# An antibody Fv against N(4)-acetylcytidine amidohydrolase

On N(4)-acetylcytidine amidohydrolase from Serratia proteamaculans, the binder covers a pocket of aromatic and charged residues, flanked by a helix, the N-terminal strand and acidic loops. Every structure and outcome here is computed, and none rests on a binding measurement.

Target sequence: MSREITFFSRFEQDILAGRKTITIRDASESHFQPGEVLRVSRNEDNVFFCQIEVLSVTPVRLDGLTEQHARQENMSLGELKQVIKEIYPGLDELFVITFAKR

Starting Fv: VH: EVQLVQSGAEVKKPGASVKVSCKASGYTFKFYSMHWVRQAPGQGLEWIGGILSLYGEAKYRQKFQGRVTMTADTSTSTVYMELSSLRSEDTAVYYCARQMLRGSVDSYSFNLDVWGQGTLVTVSS VL: DVQVTQSPSSLSASVGDRVTITCRSSQSLLNSNGKNKLSWYLHKPGKAPQLLIYEASNRASGVPDRFSGSGSGTDFTLTISSLQPEDFATYYCMQGYLMPLTFGQGTKVEIK

Backbone model:
């Protein structure tokens, strides 16, 4: 059975249109394999809306985040880094999951 | 340090409106949702609605639809809840509460990790 | 709407007792990524509610380890392993699976 990942519904159209192609996750969601197809559901109501194919899973440190990562999250780079510090106090390692909509 | 500070107690007559403020500090305000929860005397906790500050999009419990408006002012890091057509059963302590972020910035948990001190609203004839 | 029901509505206990409170949901709160969207709160009169447990079993920051949560799907439990004087309060579960967010009716823990 295909594994699953969720996004806020406000990102649904960006994912469907191919504008959003990355997500930044902690280790608990870092074990997907390149080539793996995931079912995507809205976080708010758990309703399936598409499938994505994992292209890569790349470890990253906070200081390795880029403007491209921030644009994908609809934030400035400064905002992205600050919110990640709020989510993950004492930050160790994050993972950039790159994907393509199927 | 994350804090939510609410406006002071209000006394209102039936049919009036009340607007309660909740000023946030210590975090990146616009990326978190704020929720409002009330407790009437002798009752449990009741969720009223929530708003995502960045987009000003609000969701309300159906029983309050048409009577409640939630707004956010990112320049002052303040959320407002306005409840109109007040009735005696609206007497309650009203709390704002921040939605906890978990996982990435594009997926959250619906848990309320920081709460304001509460605002007593009394509706009496 | 998802309903959650707590049991018991109230209980009497002494300092040092083990206390168990249950919460039952009208539908499963286990989402597709394996997380249970249930949280527990402590509430004392005149104070703001306090998050104790999120995602069924994770203690919030600063919460003593005598508090633990367990369960999955529709049946959840909050356990206080050795009740302390400051633990006499009303406890609420809340489901965060679907809006509207809904609380249990509360469980009042009183001194015996």
């Amino acid at each position: 059975m295909s594994r699953e990942i969720t996004f806020f519904s406000r990102f649904e159209q960006d994912i469907l249109a191919g504008r959003k192609t990355i997500t930044i996750r902690d280790a608990s969601e870092s074990h997907f394999q390149p080539g793996e197809v995931l079912r995507v559901s809205r976080n708010e109501d758990n309703v399936f809306f598409c499938q994505i194919e994992v292209l890569s899973v790349t470890p990253v440190r906070l200081d390795g985040l880029t403007e491209q990562h921030a644009r994908q999250e609809n934030m400035s780079l400064g905002e992205l880094k600050q919110v990640i510090k709020e989510i993950y106090p004492g930050l160790d390692e994050l993972f950039v999951i790159t994907f393509a909509k199927r | 340090e994350v804090q939510l500070v609410q406006s002071g107690a209000e006394v209102k007559k039936p049919g009036a409106s009340v607007k309660v403020s909740c000023k946030a500090s210590g975090y990146t305000f616009k990326f978190y949702s704020m929720h409002w929860v009330r407790q009437a005397p002798g009752q449990g906790l009741e969720w009223i609605g929530g708003i995502l500050s960045l987009y000003g999009e609000a969701k309300y419990r159906q029983k309050f639809q048409g009577r409640v408006t939630m707004t956010a002012d990112t320049s002052t890091s303040t959320v407002y809840m306005e409840l109109s057509s007040l009735r005696s059963e609206d007497t309650a302590v009203y709390y704002c509460a921040r939605q906890m972020l978990r996982g990435s910035v594009d997926s959250y948990s619906f848990n309320l990790d920081v709460w304001g001190q509460g605002t007593l609203v009394t509706v009496s004839s | 709407d998802v309903q959650v029901t707590q049991s018991p509505s109230s209980l009497s206990a002494s300092v040092g007792d083990r206390v168990t409170i249950t919460c039952r949901s009208s539908q499963s709160l286990l989402n597709s990524n394996g997380k249970n969207k249930l949280s527990w709160y402590l509430h004392k009169p005149g104070k703001a509610p306090q998050l104790l447990i999120y995602e069924a079993s994770n203690r919030a920051s600063g919460v003593p380890d005598r508090f633990s949560g367990s369960g999955s799907g529709t049946d959840f439990t909050l356990t206080i392993s050795s009740l302390q004087p400051e633990d006499f309060a009303t406890y609420y579960c809340m489901q965060g699976y679907l809006m509207p967010l809904t609380f249990g009716q509360g469980t009042k823990v009183e001194i015996k």

Binder residues are marked VH or VL and numbered sequentially along each chain; unmarked residues belong to the target. Each design mutates the incumbent, the best design so far.

## The pocket and its rim

Design 1 combines VH T28H, VH K30T and VH V105F and scores level with the starting Fv. The ring of VH F105 loses M75 but reaches I24, I84, I87 and Y88. VH H28 hydrogen-bonds to Q82 instead of E86, and VH T30 gives up the E79 salt bridge. Added packing may offset the polar losses. The mutations are dropped.

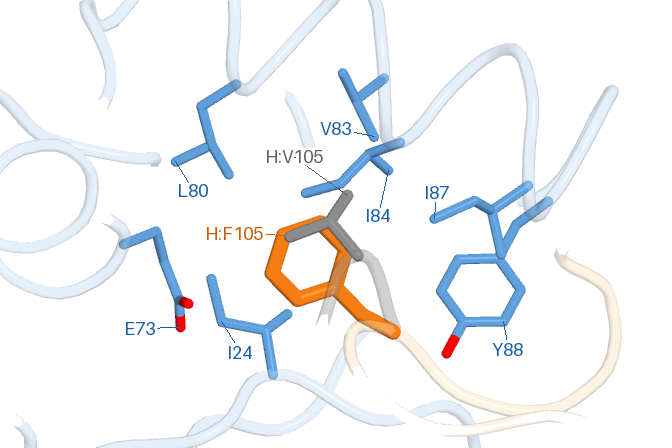
VH V105F among I24, E73, L80, V83, I84, I87 and Y88, with the old side chain gray, the new one orange and target residues blue. In every panel, a dashed line is a polar contact in that particular model; some don't hold up in repeat predictions, and the text doesn't count them.

Design 2, VH S107T with VL Y97H, is predicted to be tolerated, leaving the incumbent in place. Threonine retains a hydroxyl and the hydrogen bonds to T6 and N43, while histidine replaces packing against N46 with hydrogen bonding.

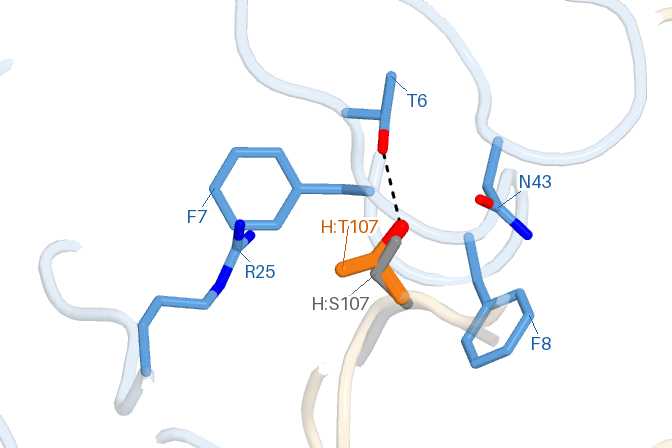
VH S107T beside T6, F7, F8, R25 and N43.

Design 3 pairs VH D106A with VL K35V and scores about the same, so neither is kept. Alanine preserves the F7 and F11 contacts and the backbone bond to F8, but loses salt bridges to K20 and R25 and a hydrogen bond to T23. Relief of repulsion from E73 may compensate. VL K35 only grazes S28, so valine forfeits little.

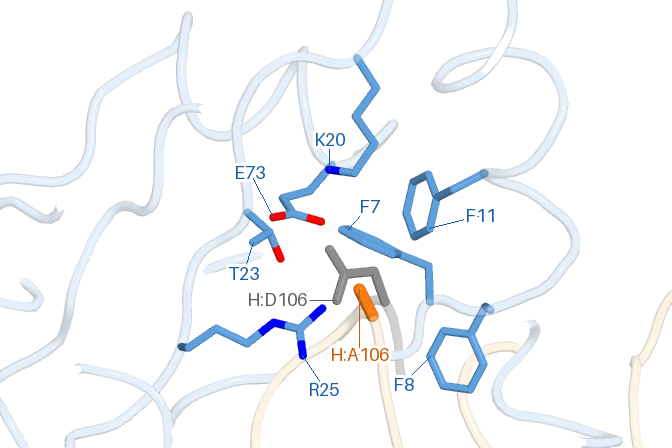
VH D106A among F7, F8, F11, K20, T23, R25 and E73.

Design 4, VH Y32A with VH Y108I, is expected to hurt and is discarded. In the incumbent, VH Y32 hydrogen-bonds to E86 and VH Y108 rests against F8. The mutant cannot be placed reliably on the target, so its contacts offer no explanation.

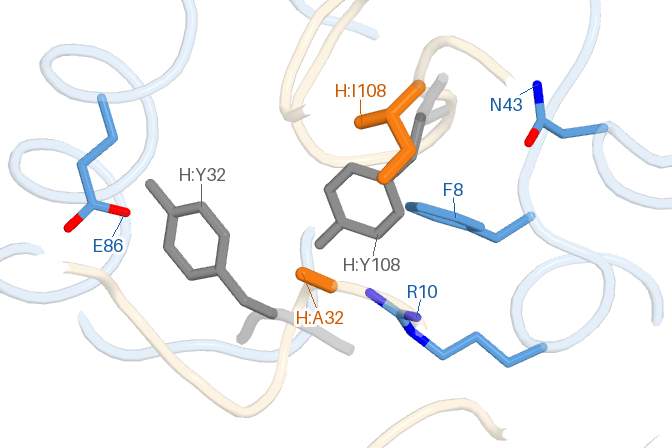
VH Y108I and VH Y32A with F8, R10, N43 and E86.

Design 5 brings VH S107M, VL N33Y and VL Y97L and is predicted to be neutral; the incumbent stays. Methionine trades hydrogen bonds to T6 and N43 for packing against R25 and N43, and leucine nearly loses N46. VL Y33 may balance this by meeting I5 and bonding to R25 and the T6 backbone.

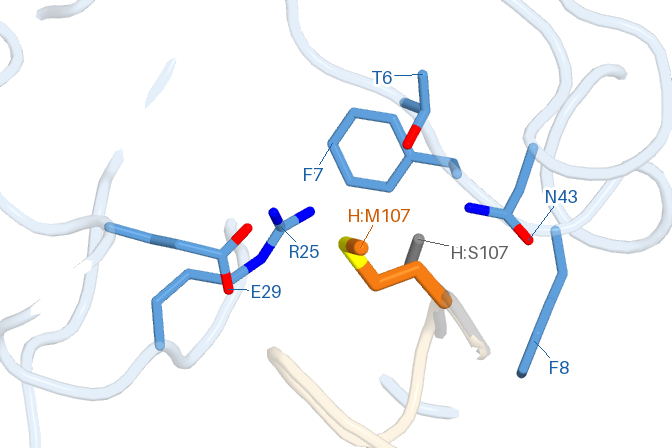
VH S107M near T6, F7, F8, R25, E29 and N43.

## Around F8, R10 and N43

Design 6, VH Y55F with VH Y108L, scores far above the incumbent and replaces it. Phenylalanine keeps R10 and adds N74, while leucine preserves the F8 contact and the backbone bond to N43. Both mutations remove a hydroxyl that may be costly to bury, but the modest contact changes do not explain so large a gain, and neither mutation can be credited alone.

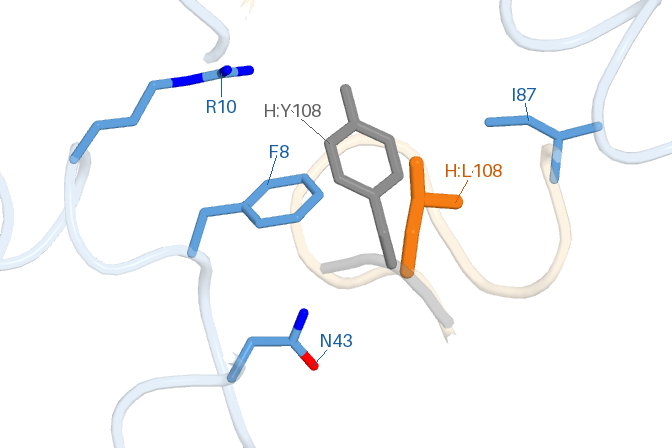
VH Y108L beside F8, R10, N43 and I87.

Design 7 combines VH Y32N with the reversion VH L108Y and is predicted to impair binding severely. The shorter asparagine scarcely reaches E86 and loses that hydrogen bond. VH Y108 makes the same contacts as leucine, though its bulk may fit less well. Both are discarded.

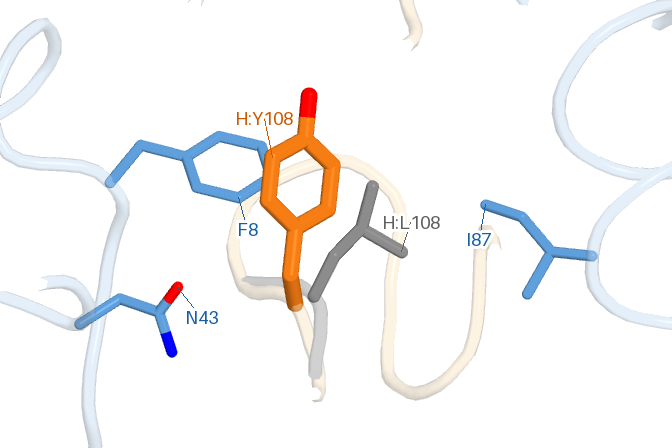
VH L108Y with F8, N43 and I87.

Design 8, VH F110K with VL Y97H, scores below the incumbent. Lysine leaves E44 to hydrogen-bond with N43, and histidine keeps a hydrogen bond to N46 without tyrosine's packing. Since VL Y97H is tolerated in design 2, losing the VH F110 ring is the likelier cause, although the backgrounds differ.

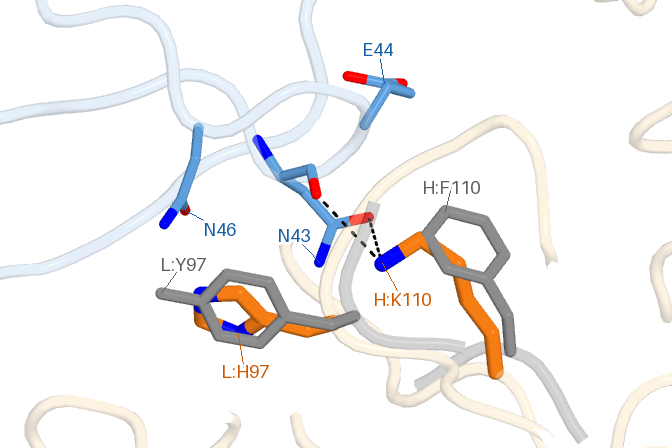
VH F110K and VL Y97H along N43, E44 and N46.

Design 9 carries VH F55Y, VH E57T and VH L108I and is predicted to be very damaging. The incumbent's VH F55 and VH L108 pack against R10 and F8 respectively, while VH E57 only skims the surface. No dependable binding mode emerges for the mutant. Design 4 shares both this problem and VH I108, suggesting that branching close to the backbone fits poorly there.

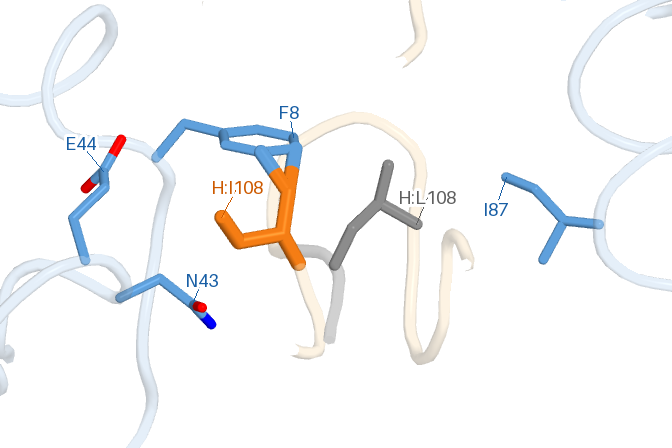
VH L108I near F8, N43, E44 and I87.

## The E79 to I87 helix and the adjoining pocket

Design 10, with VH F31Y, VL S32Q and VL M99H, scores far below the incumbent. Tyrosine hydrogen-bonds to E79 and meets M75 but leaves Q82 and V83. Glutamine gains contact with M1 and E4, while histidine loses the backbone pairing with E44. Either the shift along the helix or the lost pairing could be responsible.

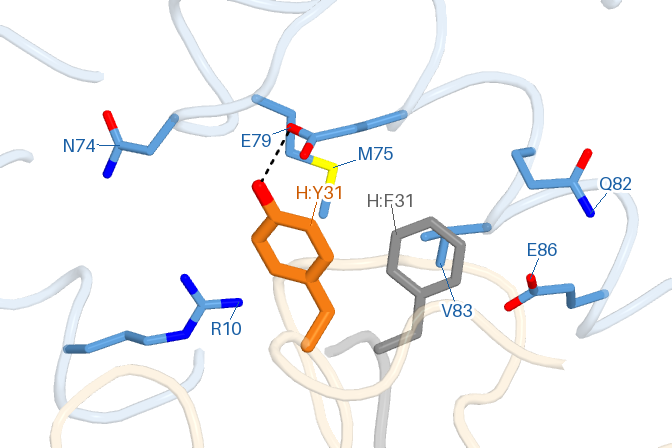
VH F31Y with R10, N74, M75, E79, Q82, V83 and E86.

Design 11 joins VH F31Y to VH F55Y and VH S104V and is expected to hurt badly. VH Y31 again bonds to E79 and leaves Q82, though it keeps V83. VH Y55 loses N74, and valine exchanges the R25 hydrogen bond for packing against I24 and I84. Two poor outcomes cast suspicion on VH F31Y without isolating it.

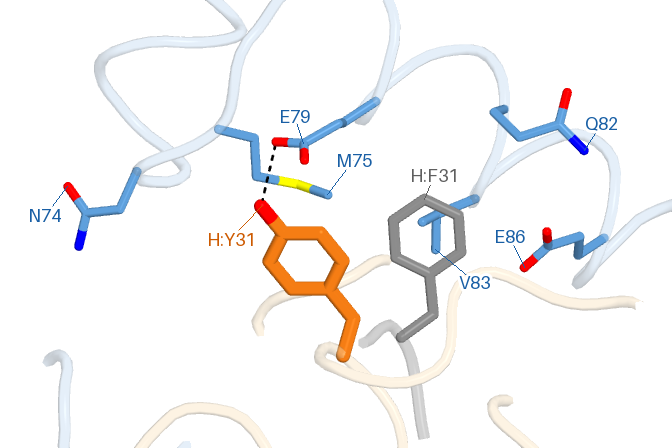
VH F31Y beside N74, M75, E79, Q82, V83 and E86.

Design 12, VH Y32N with VH D106E, is predicted to impair binding greatly. Glutamate retains both salt bridges and adds a bond to the I24 backbone, but remains near the like-charged E73. Asparagine loses E86, as in design 7, which makes it the stronger suspect, though the longer acid could also crowd the pocket.

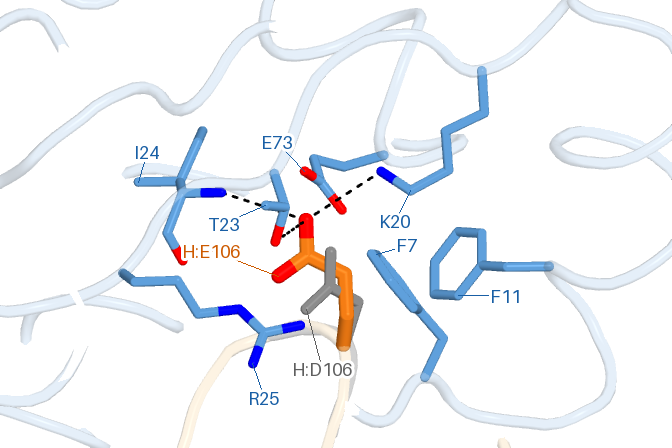
VH D106E among F7, F11, K20, T23, I24, R25 and E73.

## The loops around E29 and E44

Design 13, VH S104A with VL N33F, is predicted to improve binding and succeeds design 6 as the incumbent. Alanine stays against R25 without serine's hydrogen bond. Phenylalanine gives up a hydrogen bond to E29 but lies across I5, E29 and F32. Covering this partly nonpolar patch plausibly outweighs the lost bonds, though either mutation may contribute.

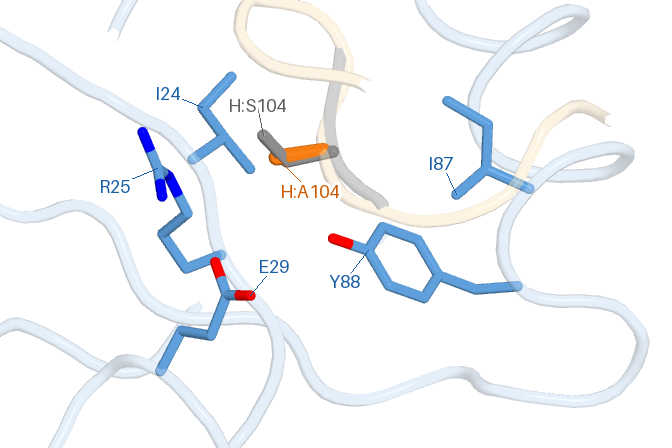
VH S104A near I24, R25, E29, I87 and Y88.

Design 14 introduces VH S53L, VL K35R and VL L98I and scores on a par with the incumbent, which stays. Neither residue at VH 53 engages the target steadily. Arginine repeats lysine's bonds to S28 and E29, and isoleucine adds N46 to the D45 contact, with no net benefit.

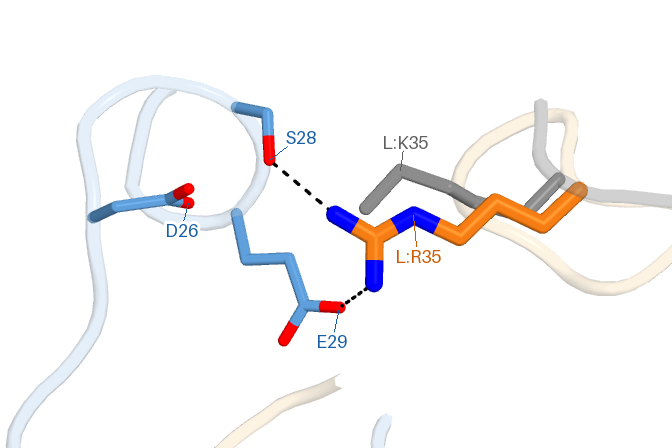
VL K35R beside D26, S28 and E29.

Design 15, with VH F110Y, VL L98I and VL M99L, is predicted to be slightly advantageous, and all three are kept. Tyrosine loses E44 but adds a hydrogen bond to N43. Isoleucine extends from D45 to E44 and N46, and leucine preserves the backbone pairing with E44. Fuller coverage of this loop may explain the small gain.

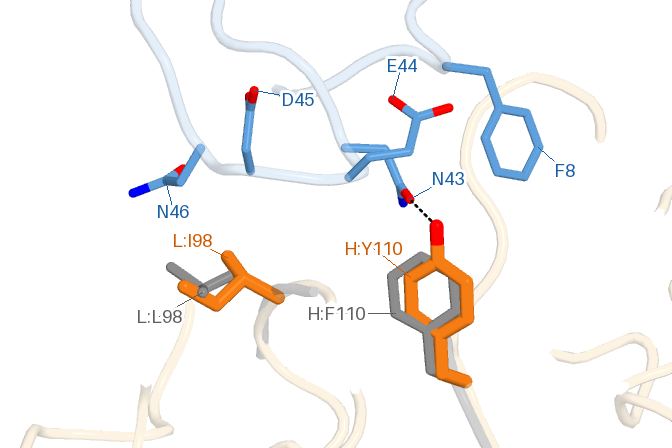
VL L98I and VH F110Y with F8, N43, E44, D45 and N46.

## The whole interface

Design 15 is the best overall, scoring far above the start with a confidently predicted interface. It carries VH Y55F, VH S104A, VH Y108L, VH F110Y, VL N33F, VL L98I and VL M99L.

Final Fv: VH: EVQLVQSGAEVKKPGASVKVSCKASGYTFKFYSMHWVRQAPGQGLEWIGGILSLFGEAKYRQKFQGRVTMTADTSTSTVYMELSSLRSEDTAVYYCARQMLRGAVDSLSYNLDVWGQGTLVTVSS VL: DVQVTQSPSSLSASVGDRVTITCRSSQSLLNSFGKNKLSWYLHKPGKAPQLLIYEASNRASGVPDRFSGSGSGTDFTLTISSLQPEDFATYYCMQGYILPLTFGQGTKVEIK

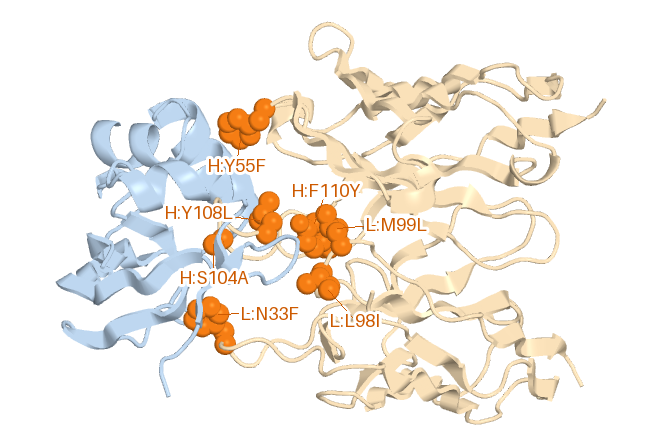
The final complex, with the target pale blue, the binder pale orange and side chains that differ from the start as orange spheres.

The predictions favor nonpolar side chains around the pocket, above all the pair of VH F55 against R10 and N74 and VH L108 against F8 and I87. They also favor a small VH A104 beside R25 together with an aromatic VL F33 over I5 and F32. VH V105 and VH D106 occupy the pocket, although the aspartate's charge appears dispensable.

Along the helix, the favored designs keep a plain aromatic ring at VH 31 and a tyrosine at VH 32 that reaches E86. From N43 to N46, they keep an aromatic VH 110 and aliphatic VL 98 and VL 99, with backbone pairing to E44.

The predictions argue against isoleucine at VH 108, short side chains at VH 32, tyrosine at VH 31 or VH 55, and lysine at VH 110. Each of these preferences is inferred from mutations made in combination.